# Substitutions in an antibody against YozA

The target is YozA from Chloroflexota, possibly a single domain of the full protein. An antibody Fv is modelled against a largely helical site, where acidic side chains lie beside a hydrophobic patch. All structures and binding changes here come from a computational model that assesses predicted interfaces; none is measured.

Target sequence: MMVKEEVNPNLSFEDAERMATTFKGLADPTRLKILAVLLQGDACVSELAERVQISQSAVSHQLRLLRHLRFVSARREGQQIIYHIDDEHIEDLFMQAYAHGKHMESVAEER

Starting antibody: VH: EVQLQESGPSLVKPSQTLSLTCSVTGDVSRLGEWSWIRKFPGNKLEYMGYIDSDGDALYHPSLKSRISITRDTSKNQHYLQLSSVTTEDTATYYCANRRLSYWGEGTLVTVSA VL: DIVLTQSPATLSVTPGDSVSLSCRASQSVSIFLHWYQQKSHESPRLLIKYATILVSGIPSRFSGSGSGTDFTLSINSVETEDFGMYFCQQSHNPHLTFGGGTKLEIK

Predicted complex (target, then binder):
Amino acid sequence: MMVKEEVNPNLSFEDAERMATTFKGLADPTRLKILAVLLQGDACVSELAERVQISQSAVSHQLRLLRHLRFVSARREGQQIIYHIDDEHIEDLFMQAYAHGKHMESVAEER
Amino acid sequence: EVQLQESGPSLVKPSQTLSLTCSVTGDVSRLGEWSWIRKFPGNKLEYMGYIDSDGDALYHPSLKSRISITRDTSKNQHYLQLSSVTTEDTATYYCANRRLSYWGEGTLVTVSA
Amino acid sequence: DIVLTQSPATLSVTPGDSVSLSCRASQSVSIFLHWYQQKSHESPRLLIKYATILVSGIPSRFSGSGSGTDFTLSINSVETEDFGMYFCQQSHNPHLTFGGGTKLEIK
């Protein structure tokens, strides 16, 4: 892997804590399902609830956490609040985790 | 909506430096990393490199000795410089975001004596 | 560099035909393969990301499949607006590469 600058081989405690918080934010199947829907297009709470198959109150709770962790952002569009992935790095993290899980599934199913 | 527009000279002489500007307008709140791509005659696309949100650049190894990508965040602009050009650098040059989902209109640069 | 080989180089079809375009990578790129359309005098337009995910606003007649080294872009019932160039692109490593393209043209 090519990097733009030298990587500090001794990860600081502060950097490790920030990284750990990011991974903890992704470590929930419901939050991952919400992110998966948002990767396909911006959505409001009711659309997310329908696609993820949970209540709107549960989606709203998860969105509040995702916003706090800066995984998603919101904008107002008329009377609705529309949610979207916060930046390109969050998409990268999700897709790498997804790709790893697909690899694990393929290995388990080989006979 | 995000819009990108390339600008710069359309004709450059061999051995000179090609310099291009990418101007970005619209809602860039989700974007902070910018790429340059070129398309040669014959439809061959080449990824040249990108500049990240910290201002650090990553370049294609074949261009590394001749390429510079820089930015001015106060102007929402980023720049390409390619030194010591030859006729083989004749191409349409595009700027884009890092993930290549938003592209500029492209600008043809001809390198000719 | 990861080489992406697209075939065929040119595909001549009549509107209404269904077609498949191939992209083969010289080494595994997992799911990190993307498809672009470029019509004459236009910039490339992202159609499919991560091999199978249709980009918002792209017609549902487009679909993508594959992983690893073999990828396919399918167009179900080609429309006149679909003629042009199609490129695959990998992002498995930071040295992004493109395929040589497939020209979809009217028969």
């Amino acid at each position: 892997m090519m990097v733009k600058e030298e990587v500090n081989p001794n990860l600081s405690f502060e950097d490790a804590e920030r990284m750990a918080t990011t991974f903890k934010g992704l470590a929930d199947p419901t939050r991952l399902k919400i992110l998966a829907v948002l990767l396909q297009g911006d959505a409001c709470v009711s659309e997310l609830a329908e696609r993820v198959q949970i209540s709107q109150s549960a989606v709203s709770h998860q969105l509040r956490l995702l916003r706090h962790l800066r995984f998603v952002s919101a904008r107002r569009e008329g009377q609705q609040i529309i949610y979207h992935i916060d930046d390109e790095h969050i998409e990268d993290l999700f897709m790498q985790a997804y790709a790893h899980g697909k690899h694990m599934e393929s290995v388990a199913e080989e006979r | 909506e995000v819009q990108l527009q390339e600008s710069g000279p359309s004709l450059v002489k061999p051995s000179q430096t090609l310099s291009l500007t990418c101007s970005v307008t619209g809602d860039v709140s989700r974007l902070g990393e910018w790429s340059w791509i070129r398309k040669f005659p014959g439809n061959k696309l080449e990824y040249m490199g990108y500049i990240d949100s910290d201002g650090d650049a990553l370049y294609h190894p074949s261009l590394k000795s001749r390429i510079s990508i820089t930015r001015d965040t106060s102007k929402n602009q980023h720049y390409l410089q390619l030194s010591s050009v030859t006729t083989e650098d004749t191409a349409t040059y595009y700027c884009a975001n890092r993930r290549l989902s938003y592209w500029g209109e492209g600008t043809l640069v001809t390198v000719s004596a | 560099d990861i080489v992406l080989t697209q075939s065929p180089a040119t595909l001549s079809v009549t509107p209404g035909d269904s077609v498949s375009l191939s992209c083969r990578a010289s080494q595994s790129v997992s799911i990190f393969l993307h498809w672009y359309q470029q019509k004459s005098h236009e910039s490339p337009r992202l159609l499919i990301k991560y091999a199978t995910i249709l980009v918002s606003g792209i017609p549902s007649r487009f679909s993508g499949s594959g992983s690893g080294t073999d990828f396919t872009l399918s167009i179900n019932s080609v429309e006149t607006e679909d003629f042009g160039m199609y490129f695959c692109q990998q992002s498995h490593n930071p040295h992004l590469t493109f395929g040589g393209g497939t020209k979809l043209e009217i028969k």

The prefixes H: and L: mark the heavy and light chains, each numbered sequentially, and unprefixed residues belong to YozA. At the start, CDR-H3 faces Glu88, Glu91 and Asp92, H:Arg30 reaches Asp42 and His84, and the light chain covers Met95, Tyr98 and Ala99.

1. The first variant is H:L58T + L:P94S. H:Leu58 in CDR-H2 grazes Val3 and Lys4, while L:Pro94 in CDR-L3 has no lasting contact. Predicted affinity is about the same, so the starting design stays. The threonine rests against Met2 and Val3, and the serine hydrogen-bonds to the Met2 backbone. Contacts with a possibly flexible chain end may be worth little.

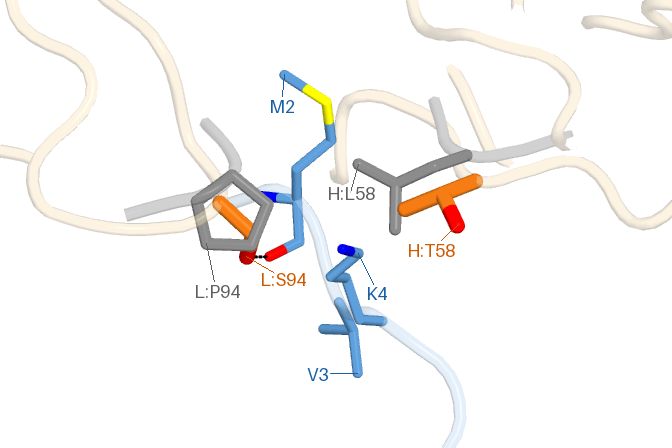
H:L58T + L:P94S, with old side chains gray, new ones orange, and target residues Met2, Val3 and Lys4 blue. Throughout, dashed lines are the polar contacts of just the one model drawn; a bond that most other predictions lack is treated as absent in the text.

2. H:R99L + L:L96W changes both CDR3 loops. H:Arg99 lies against Glu88 and Glu91, hydrogen-bonds to Glu88, and forms salt bridges with Glu91 and Asp92; L:Leu96 has no regular partner. Predicted affinity rises, and both substitutions are carried forward. H:Leu99 loses the salt bridges but keeps the packing and its backbone hydrogen bond. H:Arg98 gains a backbone bond to Glu88, and L:Ile53 meets Met95. Leucine may fit well enough to outweigh the lost charge pairs, or the tryptophan, which does not engage YozA, may support the loops.

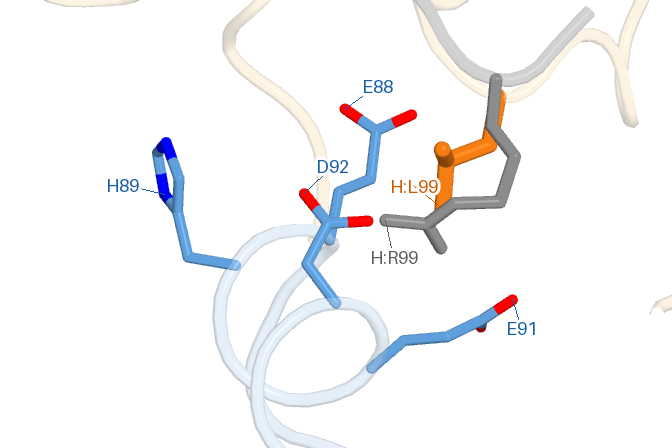
H:R99L beside Glu88, His89, Glu91 and Asp92.

3. In H:D56E + H:A57E + H:N97G + L:S30T, the main contact at stake is the hydrogen bond from H:Asn97 in CDR-H3 to Glu88. L:Ser30 only brushes Ala99, and the CDR-H2 pair has no stable contacts. This is a far poorer predicted binder, with no reliable placement on YozA. Glycine may loosen the loop as well as remove the bond.

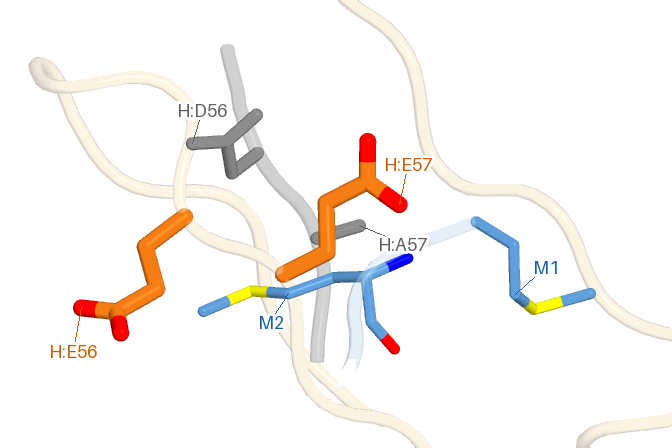
H:D56E + H:A57E near Met1 and Met2, overlaid on the earlier pose.

4. H:L31F + H:L99Y puts aromatic rings in place of two leucines that touch Glu88, with H:Leu99 also touching Glu91. Predicted affinity falls. The phenylalanine still meets Glu88, but the tyrosine lies against Glu88, His89 and Asp92 without the backbone bond. The antibody shifts, and H:Arg30 trades Asp42 for Asp86. A ring at H:99 may be too bulky.

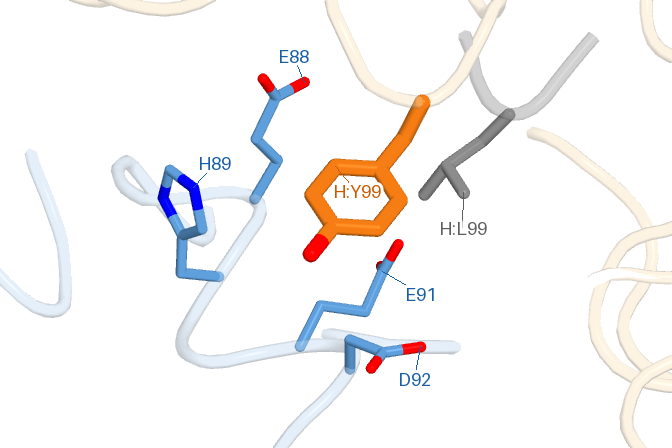
H:L99Y with Glu88, His89, Glu91 and Asp92.

5. Next comes H:E33D + H:A57Y + H:L58P + H:L99I. H:Glu33 in CDR-H1 hydrogen-bonds to His89, H:Leu58 skims Met2, and H:Leu99 sits against Glu88 and Glu91. Predicted affinity falls sharply, and the binding orientation is uncertain. Aspartate's shorter reach, proline's constrained backbone and isoleucine's different branching are all possible causes.

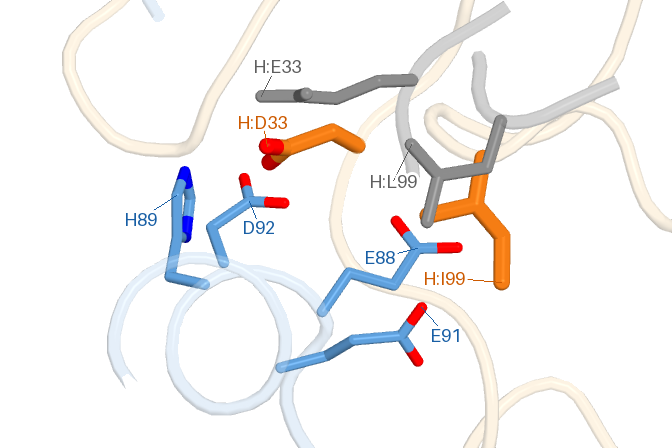
H:L99I + H:E33D with Glu88, His89, Glu91 and Asp92.

6. H:R30W + L:S30G + L:I53V replaces the CDR-H1 arginine that pairs with Asp42 and hydrogen-bonds to His84. It also trims light-chain residues beside Ala99 and Met95. The result is a much poorer predicted binder that cannot be placed with confidence. Tryptophan cannot form the salt bridge, which may account for part of the loss.

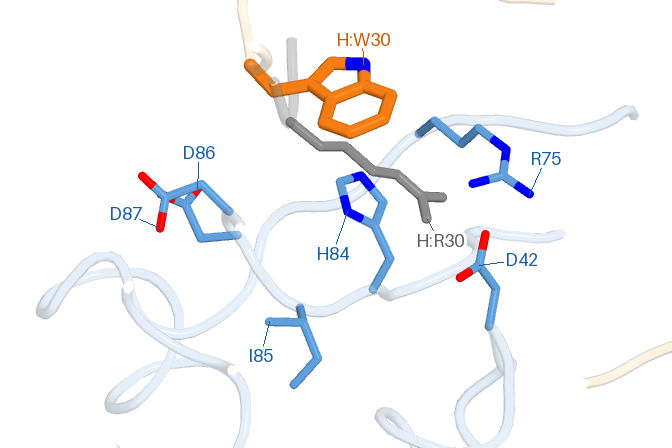
H:R30W near Asp42, Arg75 and His84, overlaid on the earlier pose.

7. H:L31F + L:I31V alters both CDR1 loops, where H:Leu31 contacts Glu88 and L:Ile31 covers Tyr98 and Ala99. Predicted affinity holds roughly level, and neither substitution is kept. The phenylalanine retains Glu88, the valine touches Tyr98 and Lys102, and L:Ile53 switches from Met95 to Gln40. Phenylalanine seems tolerated, pointing to H:L99Y as the likelier problem in variant 4.

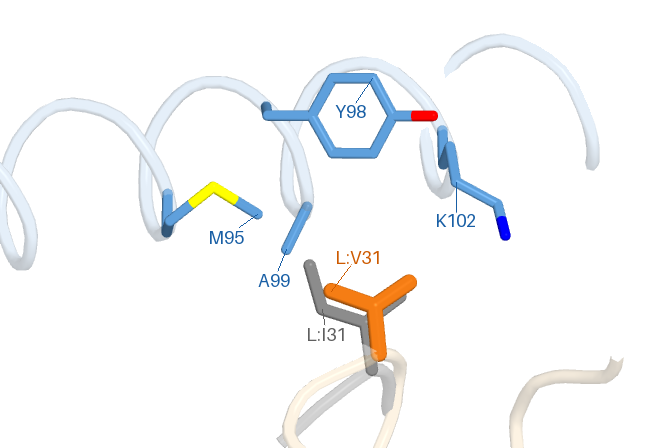
L:I31V among Met95, Tyr98, Ala99 and Lys102.

8. H:D56Y + H:Y59F + H:L99R + L:L54V restores arginine where leucine meets Glu88 and Glu91. Of the other old residues, only L:Leu54 reaches YozA, lightly, at Gln40. Predicted affinity falls steeply. The new tyrosine touches Lys4 and the arginine pairs with Asp92, but not Glu91. The contacts that H:Arg98 and L:Ile53 gained in variant 2 disappear, suggesting that arginine seats the interface less well.

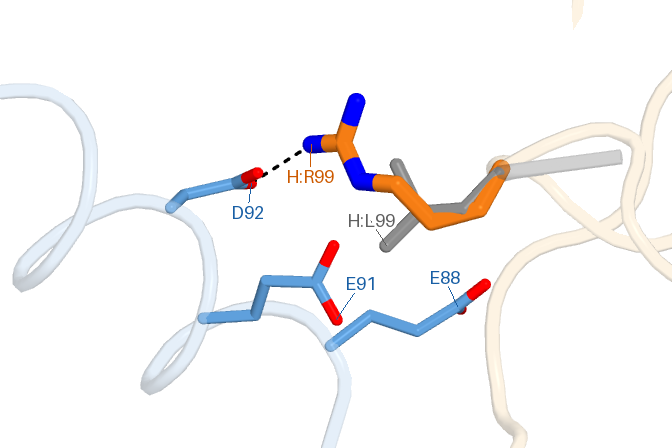
H:L99R beside Glu88, Glu91 and Asp92.

9. H:L31Y + L:V55I + L:H92Y + L:P94S spans three loops. H:Leu31 rests on Glu88, L:Val55 in CDR-L2 grazes Gln40, and neither CDR-L3 residue has a persistent contact. The variant is a better predicted binder and becomes the best design so far. H:Tyr31 stays on Glu88, L:Ile55 brushes Leu39 and Gln40, and L:Ser94 meets Met2, while L:Tyr92 finds no partner. L:Ile53 adds Gln40, although H:Arg98 loses its backbone bond. Small packing improvements may add up, but none is isolated.

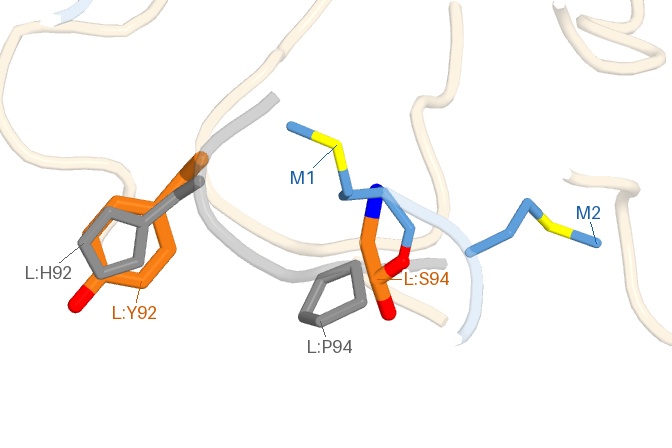
L:P94S + L:H92Y near Met1 and Met2.

10. H:Y50M + H:Y59V + L:K49R + L:N93S reaches into the framework, where L:Lys49 hydrogen-bonds to the Leu39 backbone and pairs with Glu91. H:Tyr50 in CDR-H2 bonds to Lys4. Predicted affinity falls a long way. The arginine keeps the salt bridge but loses Leu39, and the methionine loses Lys4, while the serine gains a backbone bond to Met1. Positive charge alone may not suffice at L:49.

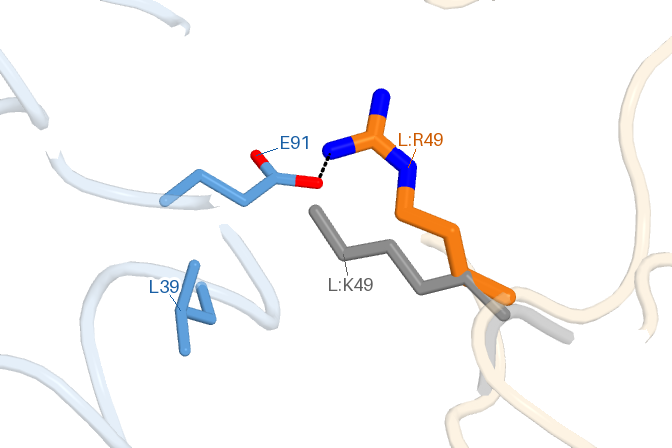
L:K49R with Leu39 and Glu91.

11. H:D56S + H:Y59G + L:K49I + L:N93T changes the same lysine, along with three residues that make little or no contact. It is a far poorer predicted binder, with no dependable bound structure. Isoleucine's side chain can neither pair with Glu91 nor donate a hydrogen bond to Leu39, a plausible cost, though glycine could also unsettle CDR-H2.

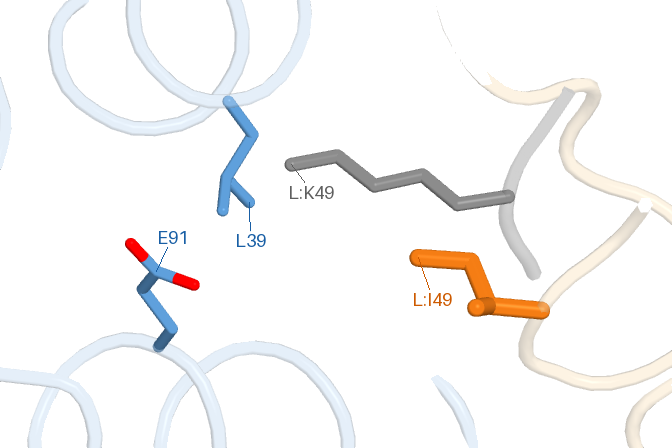
L:K49I with Leu39 and Glu91.

12. In H:D27M + H:L58V, the old CDR-H1 aspartate lightly touches Arg75 and His84, and the leucine lies against Met2 and Lys4. Predicted affinity falls heavily, and the pose is uncertain. These modest contacts do not readily explain so large a loss.

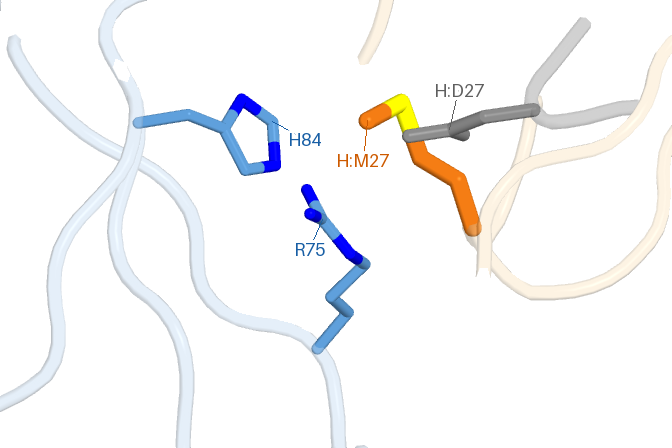
H:D27M near Arg75 and His84.

13. H:Y31K + H:E33S + H:Y59F + L:S94N replaces the ring on Glu88, the glutamate bonded to His89 and the serine on Met2. A much poorer predicted binder results. The new residues make glancing contacts at most. H:Asp27 gains a salt bridge to Arg75, but H:Arg30 loses its hydrogen bond to His84, and H:Asn97 and H:Leu99 lose theirs to Glu88. More positive charge near an acidic surface apparently cannot make up for this network.

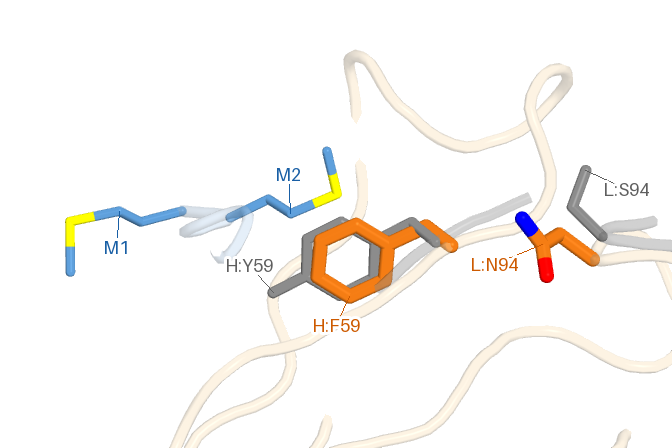
L:S94N + H:Y59F near Met1 and Met2.

14. H:R30Y + H:Y31N + L:Y50L + L:S94D includes L:Tyr50 in CDR-L2, which hydrogen-bonds to Glu91 and lies against Met95. The other old residues contact Asp42, His84, Glu88 and Met2. Predicted affinity falls greatly, and no convincing complex emerges. Removing a salt bridge and two packing rings together probably takes away too much support.

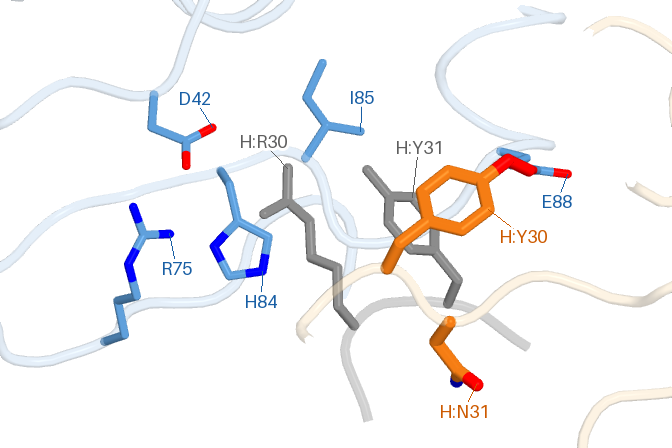
H:R30Y + H:Y31N with Asp42, Arg75, His84 and Glu88.

15. H:Y50F + L:Y50W keeps both positions aromatic but removes the hydroxyls of tyrosines that bond to Lys4 and Glu91, respectively. This is a far poorer predicted binder, whose position on YozA is unresolved. One or both hydroxyls may matter, or tryptophan may crowd Glu91 and Met95.

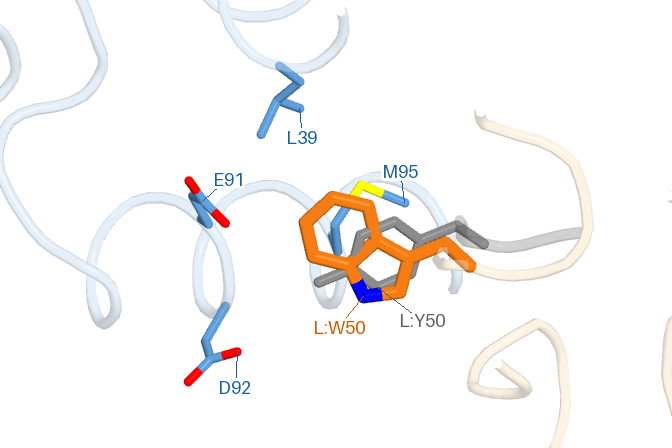
L:Y50W among Leu39, Glu91, Asp92 and Met95.

16. H:Y31L + H:L99R + L:Y92H + L:S94P returns four positions to their starting residues. Beforehand, both heavy-chain residues touch Glu88, H:Leu99 also touches Glu91, and L:Ser94 meets Met2. Predicted affinity falls sharply. The proline loses Met2, and the arginine again pairs with Asp92 while missing Glu91. As in variant 8, that salt bridge appears a poor exchange for leucine's fit, though the other reversions may contribute.

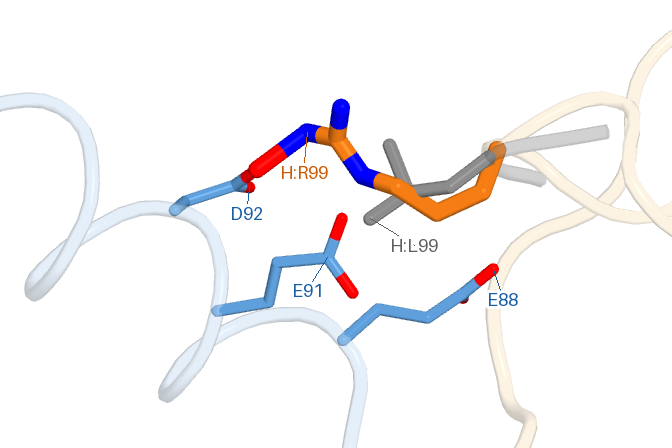
H:L99R with Glu88, Glu91 and Asp92.

17. H:L99I + L:W96F makes conservative changes to the leucine on Glu88 and Glu91 and the tryptophan that skims Met1. The variant is a much poorer predicted binder. Isoleucine touches Glu88 but loses the backbone bond and Glu91, phenylalanine has no stable contact, and packing elsewhere on Met2 and Glu88 disappears. Branching nearer the backbone may distort CDR-H3, or the smaller ring may support it less well.

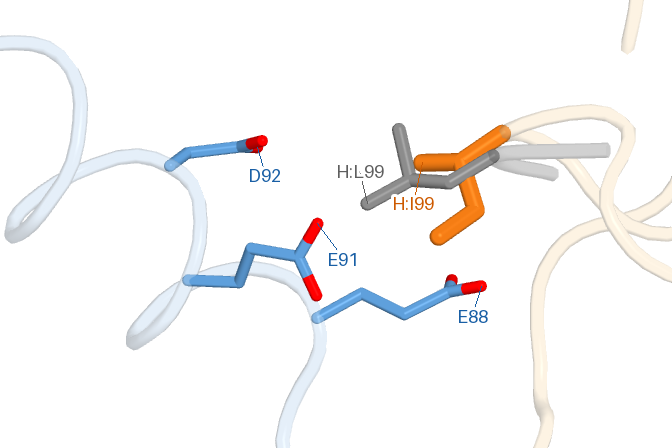
H:L99I beside Glu88, Glu91 and Asp92.

18. In H:G32K + H:L58V + L:L54S, the CDR-H1 glycine has no regular partner, H:Leu58 rests on Met2 and Lys4, and the L:Leu54 backbone bonds to Gln40. Predicted affinity rises, and all three substitutions are kept. Neither lysine nor valine engages YozA, and serine only grazes Gln40, so the contacts do not explain the gain. Lysine might attract the acidic site from a distance. Valine's presence here makes H:D27M the likelier cause of the loss in variant 12.

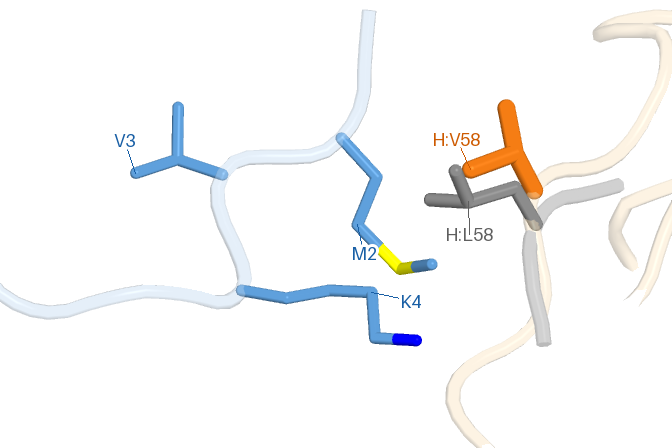
H:L58V near Met2, Val3 and Lys4.

Variant 18 is the best design overall and a far better predicted binder than the starting antibody. It combines H:L31Y + H:G32K + H:L58V + H:R99L with L:L54S + L:V55I + L:H92Y + L:P94S + L:L96W, and its interface is predicted with confidence.

Final antibody: VH: EVQLQESGPSLVKPSQTLSLTCSVTGDVSRYKEWSWIRKFPGNKLEYMGYIDSDGDAVYHPSLKSRISITRDTSKNQHYLQLSSVTTEDTATYYCANRLLSYWGEGTLVTVSA VL: DIVLTQSPATLSVTPGDSVSLSCRASQSVSIFLHWYQQKSHESPRLLIKYATISISGIPSRFSGSGSGTDFTLSINSVETEDFGMYFCQQSYNSHWTFGGGTKLEIK

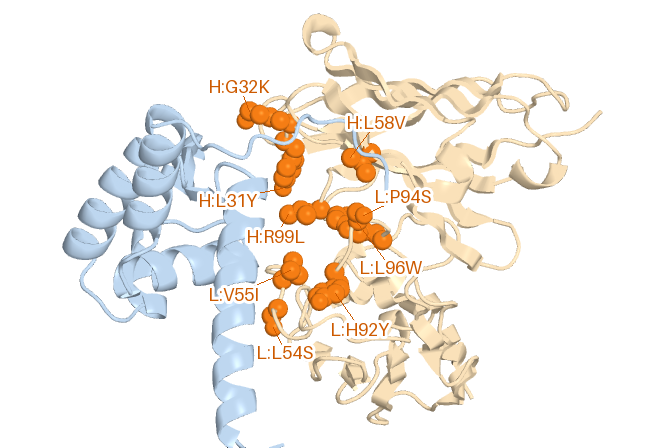
The final complex, with YozA pale blue, the antibody pale orange, and side chains that differ from the start as orange spheres.

The predictions favor close fit and well-placed hydrogen bonds along YozA's acidic helix. Leucine is preferred at H:99, against Glu88 and Glu91. Around it, H:Tyr31 rests on Glu88, H:Asn97 bonds to Glu88, H:Glu33 bonds to His89, and H:Arg98 pairs with Asp92. Positive side chains also suit H:30, where arginine reaches Asp42, and L:49, where lysine links Leu39 and Glu91. The patch of Met95, Tyr98 and Ala99 takes hydrophobic cover from L:Ile31, L:Phe32, L:Ile53 and L:Tyr50, the last also bonding to Glu91.

Because every variant combines substitutions, these preferences remain inferences. The predictions argue against arginine, tyrosine or isoleucine at H:99, against replacing H:Arg30, L:Lys49, L:Tyr50 or probably H:Asp27, and against giving up hydrogen bonds to Glu88 and His89. Extra contacts with the target's N-terminus bring no consistent predicted gain.